Substitutions in a nanobody against a putative phage metallopeptidase domain-containing protein

The target was a putative phage metallopeptidase domain-containing protein: MKFESAEDIQKRMRFIVEKTGLGYINPRKIICYRSFETSTRARARIWAFPKIWQDALKVEPHYIIEVISEKFDRLNQSEKDRTLIHELLHIPKNFSGALLPHRTKGRAINSRVIDYLYARLER

The starting nanobody, numbered sequentially along its chain, was: QVQLQESGGGLVQAGGSLRLSCAASGSIRSIYGAGWYRQAPGKQRELVAVIFVVLTIYADSVKGRFTISRDNAKNTVYLQMDSLRPEDTAVYYCNALDQSIGGRSYWGQGTQVTVSS

The two are predicted to dock like this:
């Protein structure tokens, strides 16, 4: 497995947070990278910075968004944006360093919520 | 089993530089996170730098002078220490997190850094 910083994803993530009105997300605390030669079926995934280090270094919560190059880079821009929105929705409104589980109903991360947020990028 | 081996310590004049290495061997498959700790005589061990995937964070006391990095091909984490001060004198320990199994951590045996004025 190989990875590198993804400045293109970083910039796009910042744009998405601004346009969708996810104001509880601090884009400076979200670090984006691209991975290669991974065995996952996912297009992207989100990580939380380990709490033991957060506490020891007295830093605020941070999150990391990984895009899996072989699956993510071939997507069109709409699919890329929807994928990034999906990962951002795992971040709780209190920005606590926890990760919300994926759910199938109500206020869960689903295609309807993602479509609503995506529509805000088109203006 | 995982083995961590630190190297690169020694005696250096104030203002000088050292580069510490922490090489992992054995059954570790991915080092997603690693940290450098230090312990001066009579003091508690303190975390000075971490690397988690691509994210690097430093203690305020070393920010701007120390740089943590890694070579994924060699399963090795580095700590470049520039502008060294006598107060950086300590035993430096490497700690690695194995994210594949419940965040189990592994420690090296330490390397002495001595900064003379």
């Amino acid at each position: 497995m190989k990875f590198e910083s993804a400045e293109d994803i970083q910039k796009r993530m910042r744009f998405i947070v601004e346009k969708t009105g996810l104001g509880y997300i601090n884009p400076r605390k979200i670090i984006c990278y691209r991975s290669f030669e991974t065995s996952t079926r996912a297009r992207a995934r989100i990580w939380a910075f380990p709490k033991i280090w957060q506490d020891a270094l007295k830093v605020e919560p941070h999150y990391i968004i990984e895009v899996i190059s072989e699956k993510f880079d071939r997507l069109n821009q709409s699919e890329k944006d929807r994928t990034l929105i999906h990962e951002l929705l795992h971040i709780p409104k209190n920005f606590s360093g926890a990760l919300l589980p994926h759910r199938t109903k109500g206020r869960a991360i689903n295609s309807r919520v993602i479509d609503y947020l995506y529509a805000r990028l088109e203006r | 089993q995982v083995q961590l081996q630190e190297s690169g310590g020694g005696l250096v004049q104030a203002g000088g530089s050292l580069r510490l290495s922490c090489a992992a061997s054995g059954s570790i498959r991915s080092i997603y996170g690693a940290g450098w700790y230090r312990q001066a005589p009579g003091k508690q061990r303190e975390l000075v730098a971490v690397i988690f995937v691509v994210l690097t964070i430093y203690a305020d006391s070393v920010k701007g002078r120390f740089t943590i990095s890694r070579d994924n091909a060699k399963n090795t984490v580095y700590l470049q220490m520039d502008s060294l001060r006598p107060e950086d004198t300590a035993v430096y320990y490497c700690n690695a997190l194995d994210q594949s199994i419940g965040g189990r951590s592994y420690w090296g045996q330490g390397t002495q850094v001595t900064v003379s004025s």

All structures and binding effects described here came from a structure prediction model, and none was measured in a laboratory.

1. The first mutant combined I51G and V54S in CDR2 and was predicted to bind far more weakly than the starting nanobody. Binder V54 had rested against target F3 and Y33, while I51 only grazed target W53. The mutant could not be placed reliably. Serine may have removed a hydrophobic contact, or glycine may have loosened the loop, but their effects were not separated.

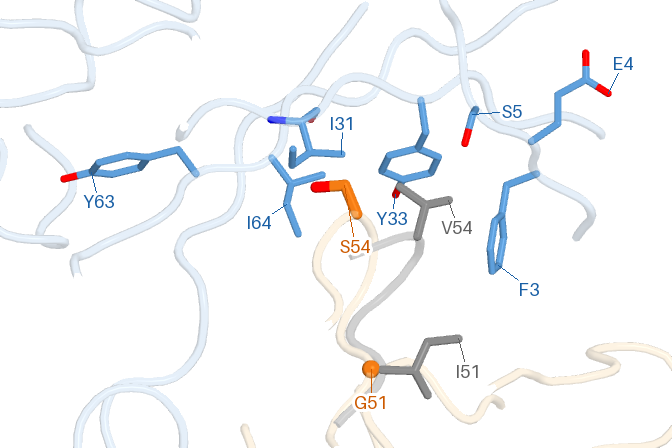
V54S and I51G overlaid on the earlier pose near target F3 and Y33, with old side chains gray, new ones orange and target residues blue. Dashes in these pictures mark polar contacts in a single prediction; a bond that most other predictions lack is treated as absent in the text.

2. The CDR2 substitution I57F was expected to help, and this mutant became the best design so far. Isoleucine had contacted target F49, L57 and V59; phenylalanine kept F49 and V59 and reached H62 in place of L57. Although binder L55 lost target F49, the larger aromatic side chain probably filled this mostly hydrophobic patch better.

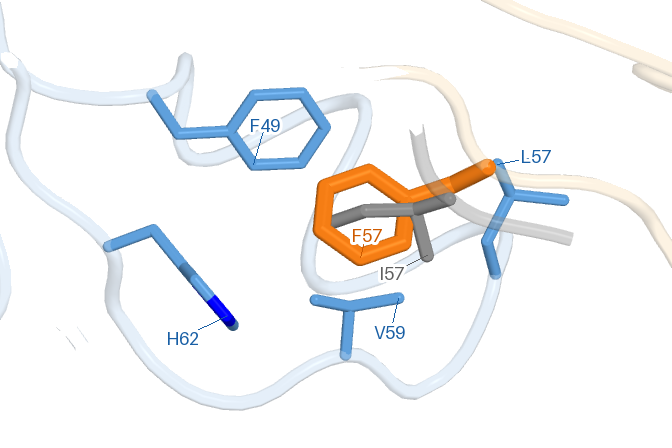
I57F among target F49, L57, V59 and H62.

3. R29E, in CDR1, left predicted binding essentially unchanged and was not kept. Neither arginine nor glutamate made a lasting contact with the target, which probably explains why even a charge reversal mattered so little.

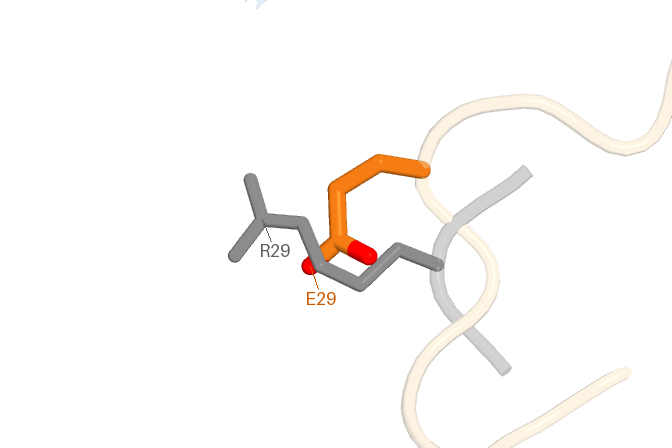
R29E, with no target residue near enough to draw.

4. With L55H in CDR2, the nanobody was predicted to bind much more weakly than the best design so far. Leucine had nestled against target I31, H62 and I64, whereas the mutant had no dependable binding mode. A flat, polar histidine was plausibly a poor match for the target's isoleucines.

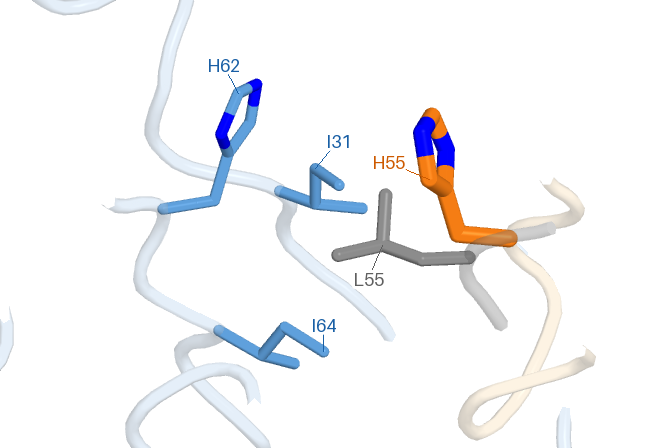
L55H beside target I31, H62 and I64.

5. F57Y was expected to hurt greatly. Tyrosine still met target F49 but exchanged V59 and H62 for L57. Binder L55 also lost target H62, while binder Y32 gained target F3. Since tyrosine adds only a hydroxyl to phenylalanine, the site seemed unable to accommodate a polar group at the ring's tip.

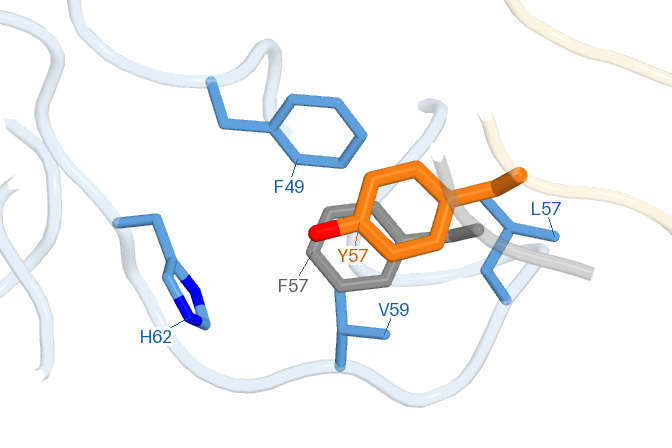
F57Y with target F49, L57, V59 and H62.

6. Pairing R29E with the CDR2 substitution V53I gave a mutant predicted to bind more tightly, and both were carried forward in the best design so far. Binder E29 made no stable contact, and I53 touched target Y33, W47 and I64 just as valine had. Because R29E alone had been neutral, the gain likely came from isoleucine's extra carbon filling the same space more snugly.

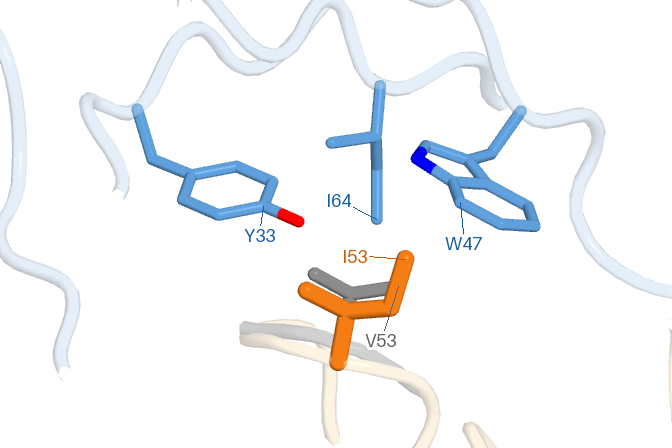
V53I against target Y33, W47 and I64.

7. Y58F, in CDR2, was expected neither to help nor to hurt, so Y58 stayed. Either ring merely brushed target L57, suggesting that the hydroxyl contributed little. A new contact between binder N72 and target F3 brought no evident benefit.

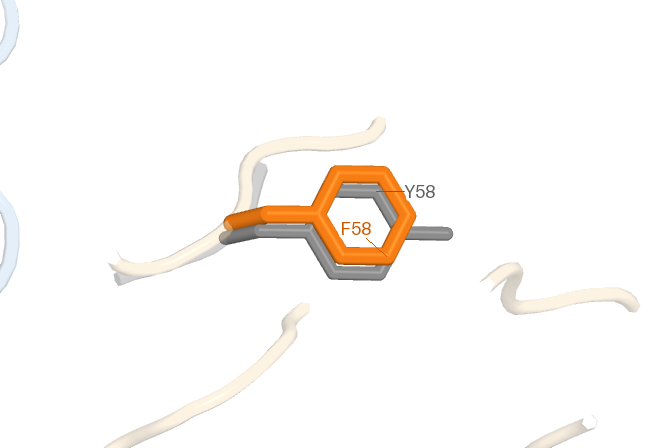
Y58F, with no target residue within drawing range.

8. Much weaker binding was predicted for F52L together with F57E, both in CDR2. Binder F52 had lain among target W47, A48, F49, P50, W53 and I64, and binder F57 against target F49, V59 and H62. No reliable complex emerged for the mutant. Losing the central ring or putting a charge on a hydrophobic patch could each have been responsible.

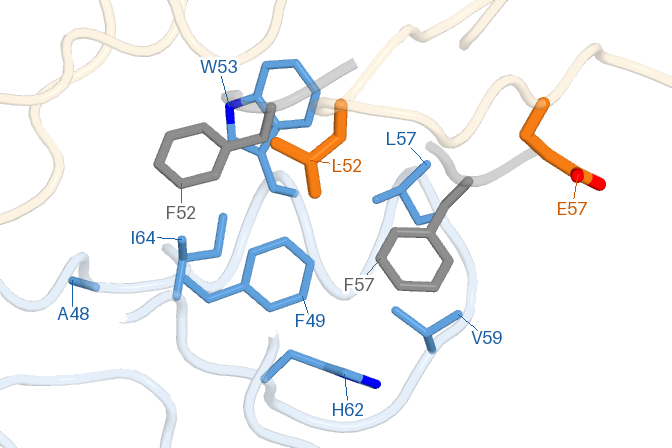
F52L and F57E near target F49, W53, V59 and H62.

9. Y32K in CDR1, combined with L55R, was expected to hurt severely. Lysine kept target W47 and traded M1 for F3 and Y33, while arginine held target I31 but lost H62 and I64. Neighbouring contacts shifted too: binder F52 lost target A48, and binder I53 exchanged target I64 for F3. A charge at position 55 may have disturbed CDR2 packing, although the lysine's share was unknown.

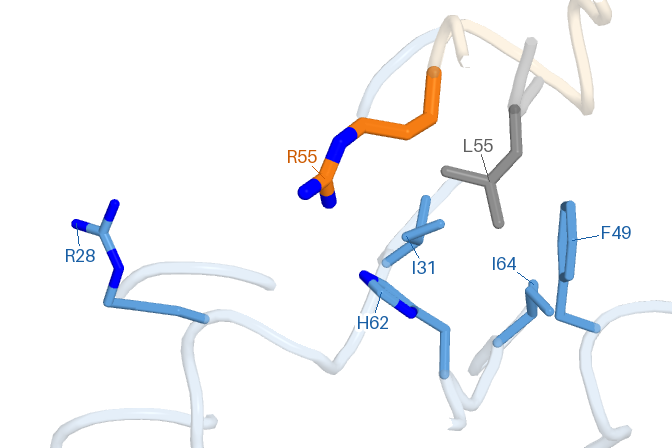
L55R near target R28, I31, H62 and I64.

10. The mutant carrying G33D in CDR1 and the reversion I53V was predicted to bind far more weakly. Where glycine had scarcely reached target W53, aspartate lay against it and formed a hydrogen bond, but binder F52 lost that tryptophan. Valine kept isoleucine's partners and added target F3. The reversion presumably surrendered the earlier gain, and aspartate may have added to the cost by displacing an aromatic contact.

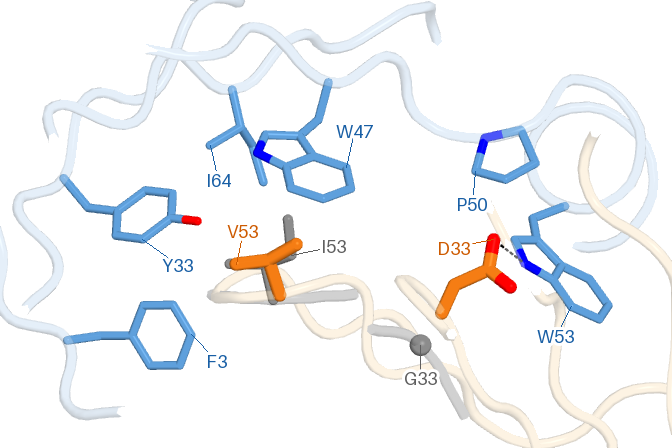
G33D and I53V with target F3, Y33, W47, W53 and I64.

11. Y32W made no appreciable difference to predicted binding and was set aside. Tryptophan touched target M1 and W47, as tyrosine had, so the larger ring apparently found nothing more to grip.

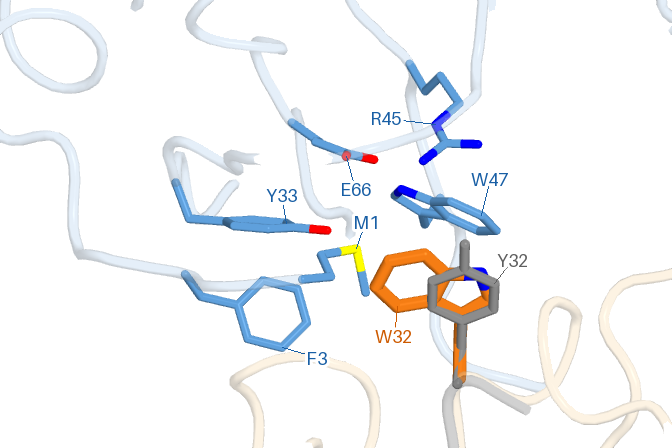
Y32W beside target M1, R45 and W47.

12. The Y32R mutant was predicted to bind about as well as the best design so far, which kept its tyrosine. Arginine lost target M1 and brought its positive charge close to target R45, yet still lay against W47. This suggested a forgiving position, where quite different side chains could cover the target's tryptophan.

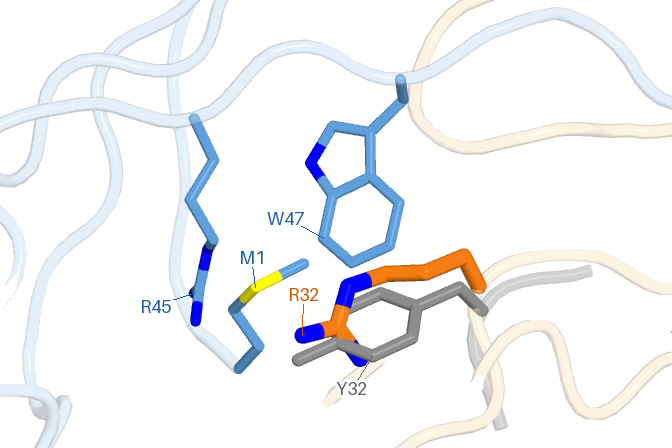
Y32R near target M1, R45 and W47.

13. I53Y was expected to hurt. Tyrosine retained target Y33, W47 and I64, added F3 and hydrogen-bonded to W47. Binder V54 gained a backbone hydrogen bond to target Y33 but lost target F3, which binder N72 now touched. The added contacts did not explain the decline; perhaps the bulky ring forced a less comfortable fit.

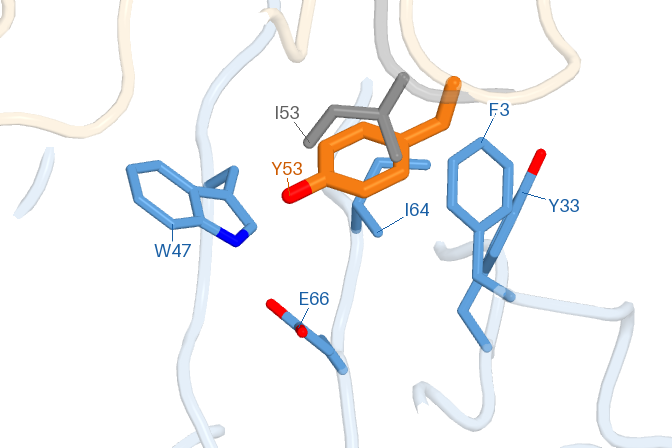
I53Y among target F3, Y33, W47 and I64.

14. For L55A, the prediction was much weaker binding. Alanine only skimmed target I31 and no longer reached H62 or I64. Binder F52 also lost target A48, while binder I53 gained target F3. Together with the histidine result, this implied that position 55 needed both nonpolar character and enough length.

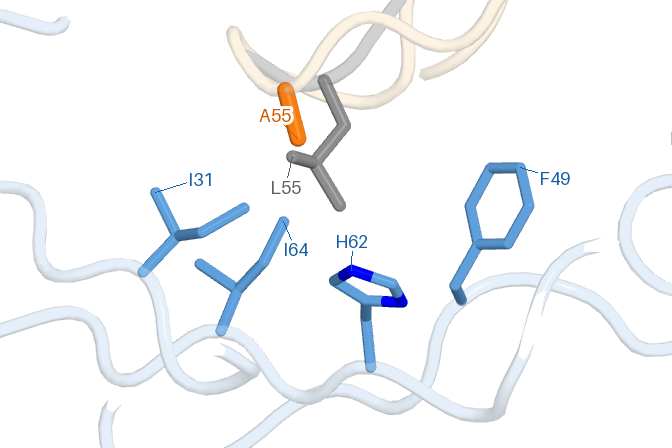
L55A with target I31, F49, H62 and I64.

15. Y32I with the CDR2 substitution A59Q was expected to have little net effect, and neither was adopted. Isoleucine gave up target M1 but preserved W47, again suggesting that the methionine contact was dispensable. Binder position 59 made only glancing contact with target L57 as either alanine or glutamine.

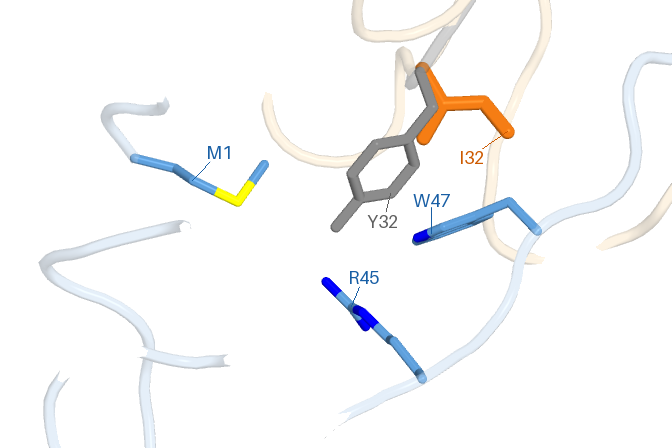
Y32I next to target M1, R45 and W47.

16. Combining Y32I with F57Y was expected to hurt badly. Binder I32 again kept only target W47. Binder Y57 held target F49 and V59, but both it and binder L55 lost target H62. F57Y was the likely cause, since on its own it had also broken those H62 contacts at great cost, whereas Y32I had been tolerated alongside A59Q.

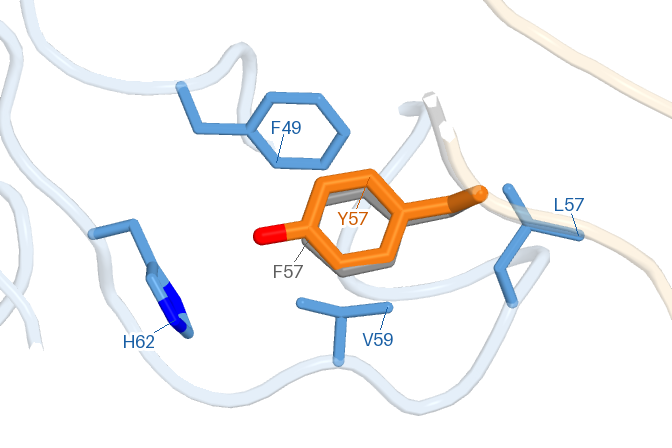
F57Y amid target F49, L57, V59 and H62.

17. The mutant with F52L alone was predicted to bind far more weakly. Phenylalanine had bridged the target's W47 to P50 stretch, W53 and I64; with leucine, no trustworthy placement was found. Hydrophobicity alone thus seemed insufficient without the broad, flat ring. This loss could also have accounted for mutant 8, leaving the effect of F57E unknown.

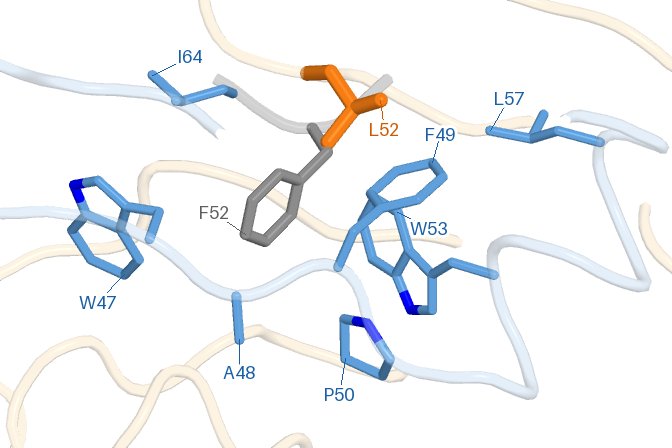
F52L surrounded by target W47, F49, P50, W53 and I64.

18. In CDR3, L97E was expected to hurt. Leucine had covered target P50 and W53, whereas glutamate kept only W53; binder N72 meanwhile picked up target F3. Losing the proline contact and placing a carboxylate on a nonpolar surface probably both contributed.

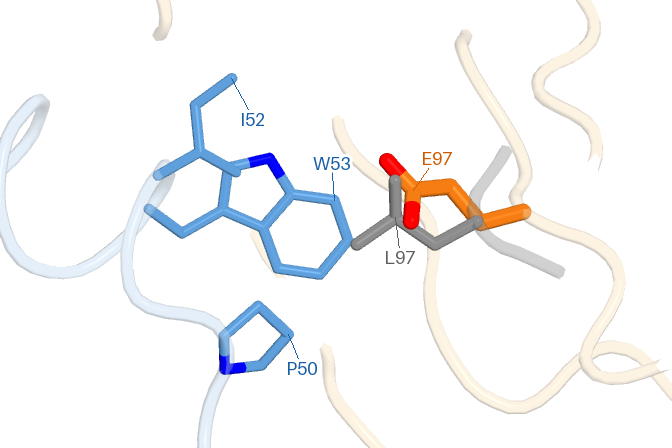
L97E beside target P50, I52 and W53.

The best design overall was mutant 6, carrying R29E, V53I and I57F. It had a confidently modelled interface and was predicted to bind far more tightly than the starting nanobody.

Its sequence was: QVQLQESGGGLVQAGGSLRLSCAASGSIESIYGAGWYRQAPGKQRELVAVIFIVLTFYADSVKGRFTISRDNAKNTVYLQMDSLRPEDTAVYYCNALDQSIGGRSYWGQGTQVTVSS

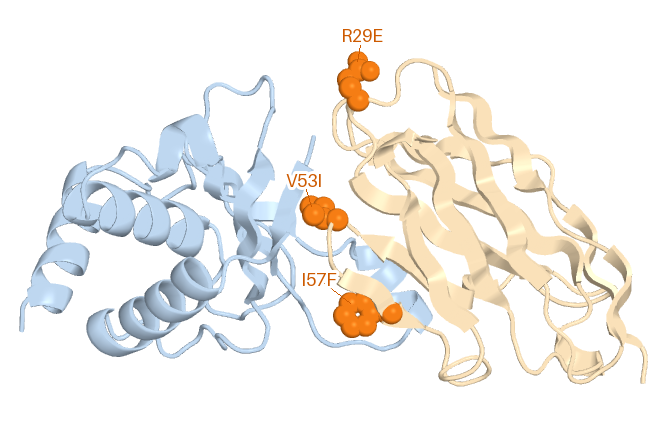
The whole final complex, with the target pale blue, the binder pale orange and side chains that differ from the start as orange spheres.

Against this target, the predictions favored a closely fitted hydrophobic CDR2. The preferred binder residues were phenylalanine at 52, among target W47, F49 and W53; isoleucine at 53, against target Y33, W47 and I64; leucine at 55, reaching target I31, H62 and I64; and phenylalanine at 57, against target F49, V59 and H62. In CDR3, leucine was favored over glutamate at 97, beside target P50 and W53. Binder Y37, L47, V50, V54 and Q99 also contacted the target but were never varied alone, while positions 29, 32, 58 and 59 accepted substitutions without evident gain.

The predictions argued against shrinking binder residues 52 or 55, placing tyrosine at 53 or 57, and bringing polar or charged side chains into the hydrophobic patch. Fit appeared to matter more than added contacts, since even the mutants that gained hydrogen bonds were expected to bind more weakly.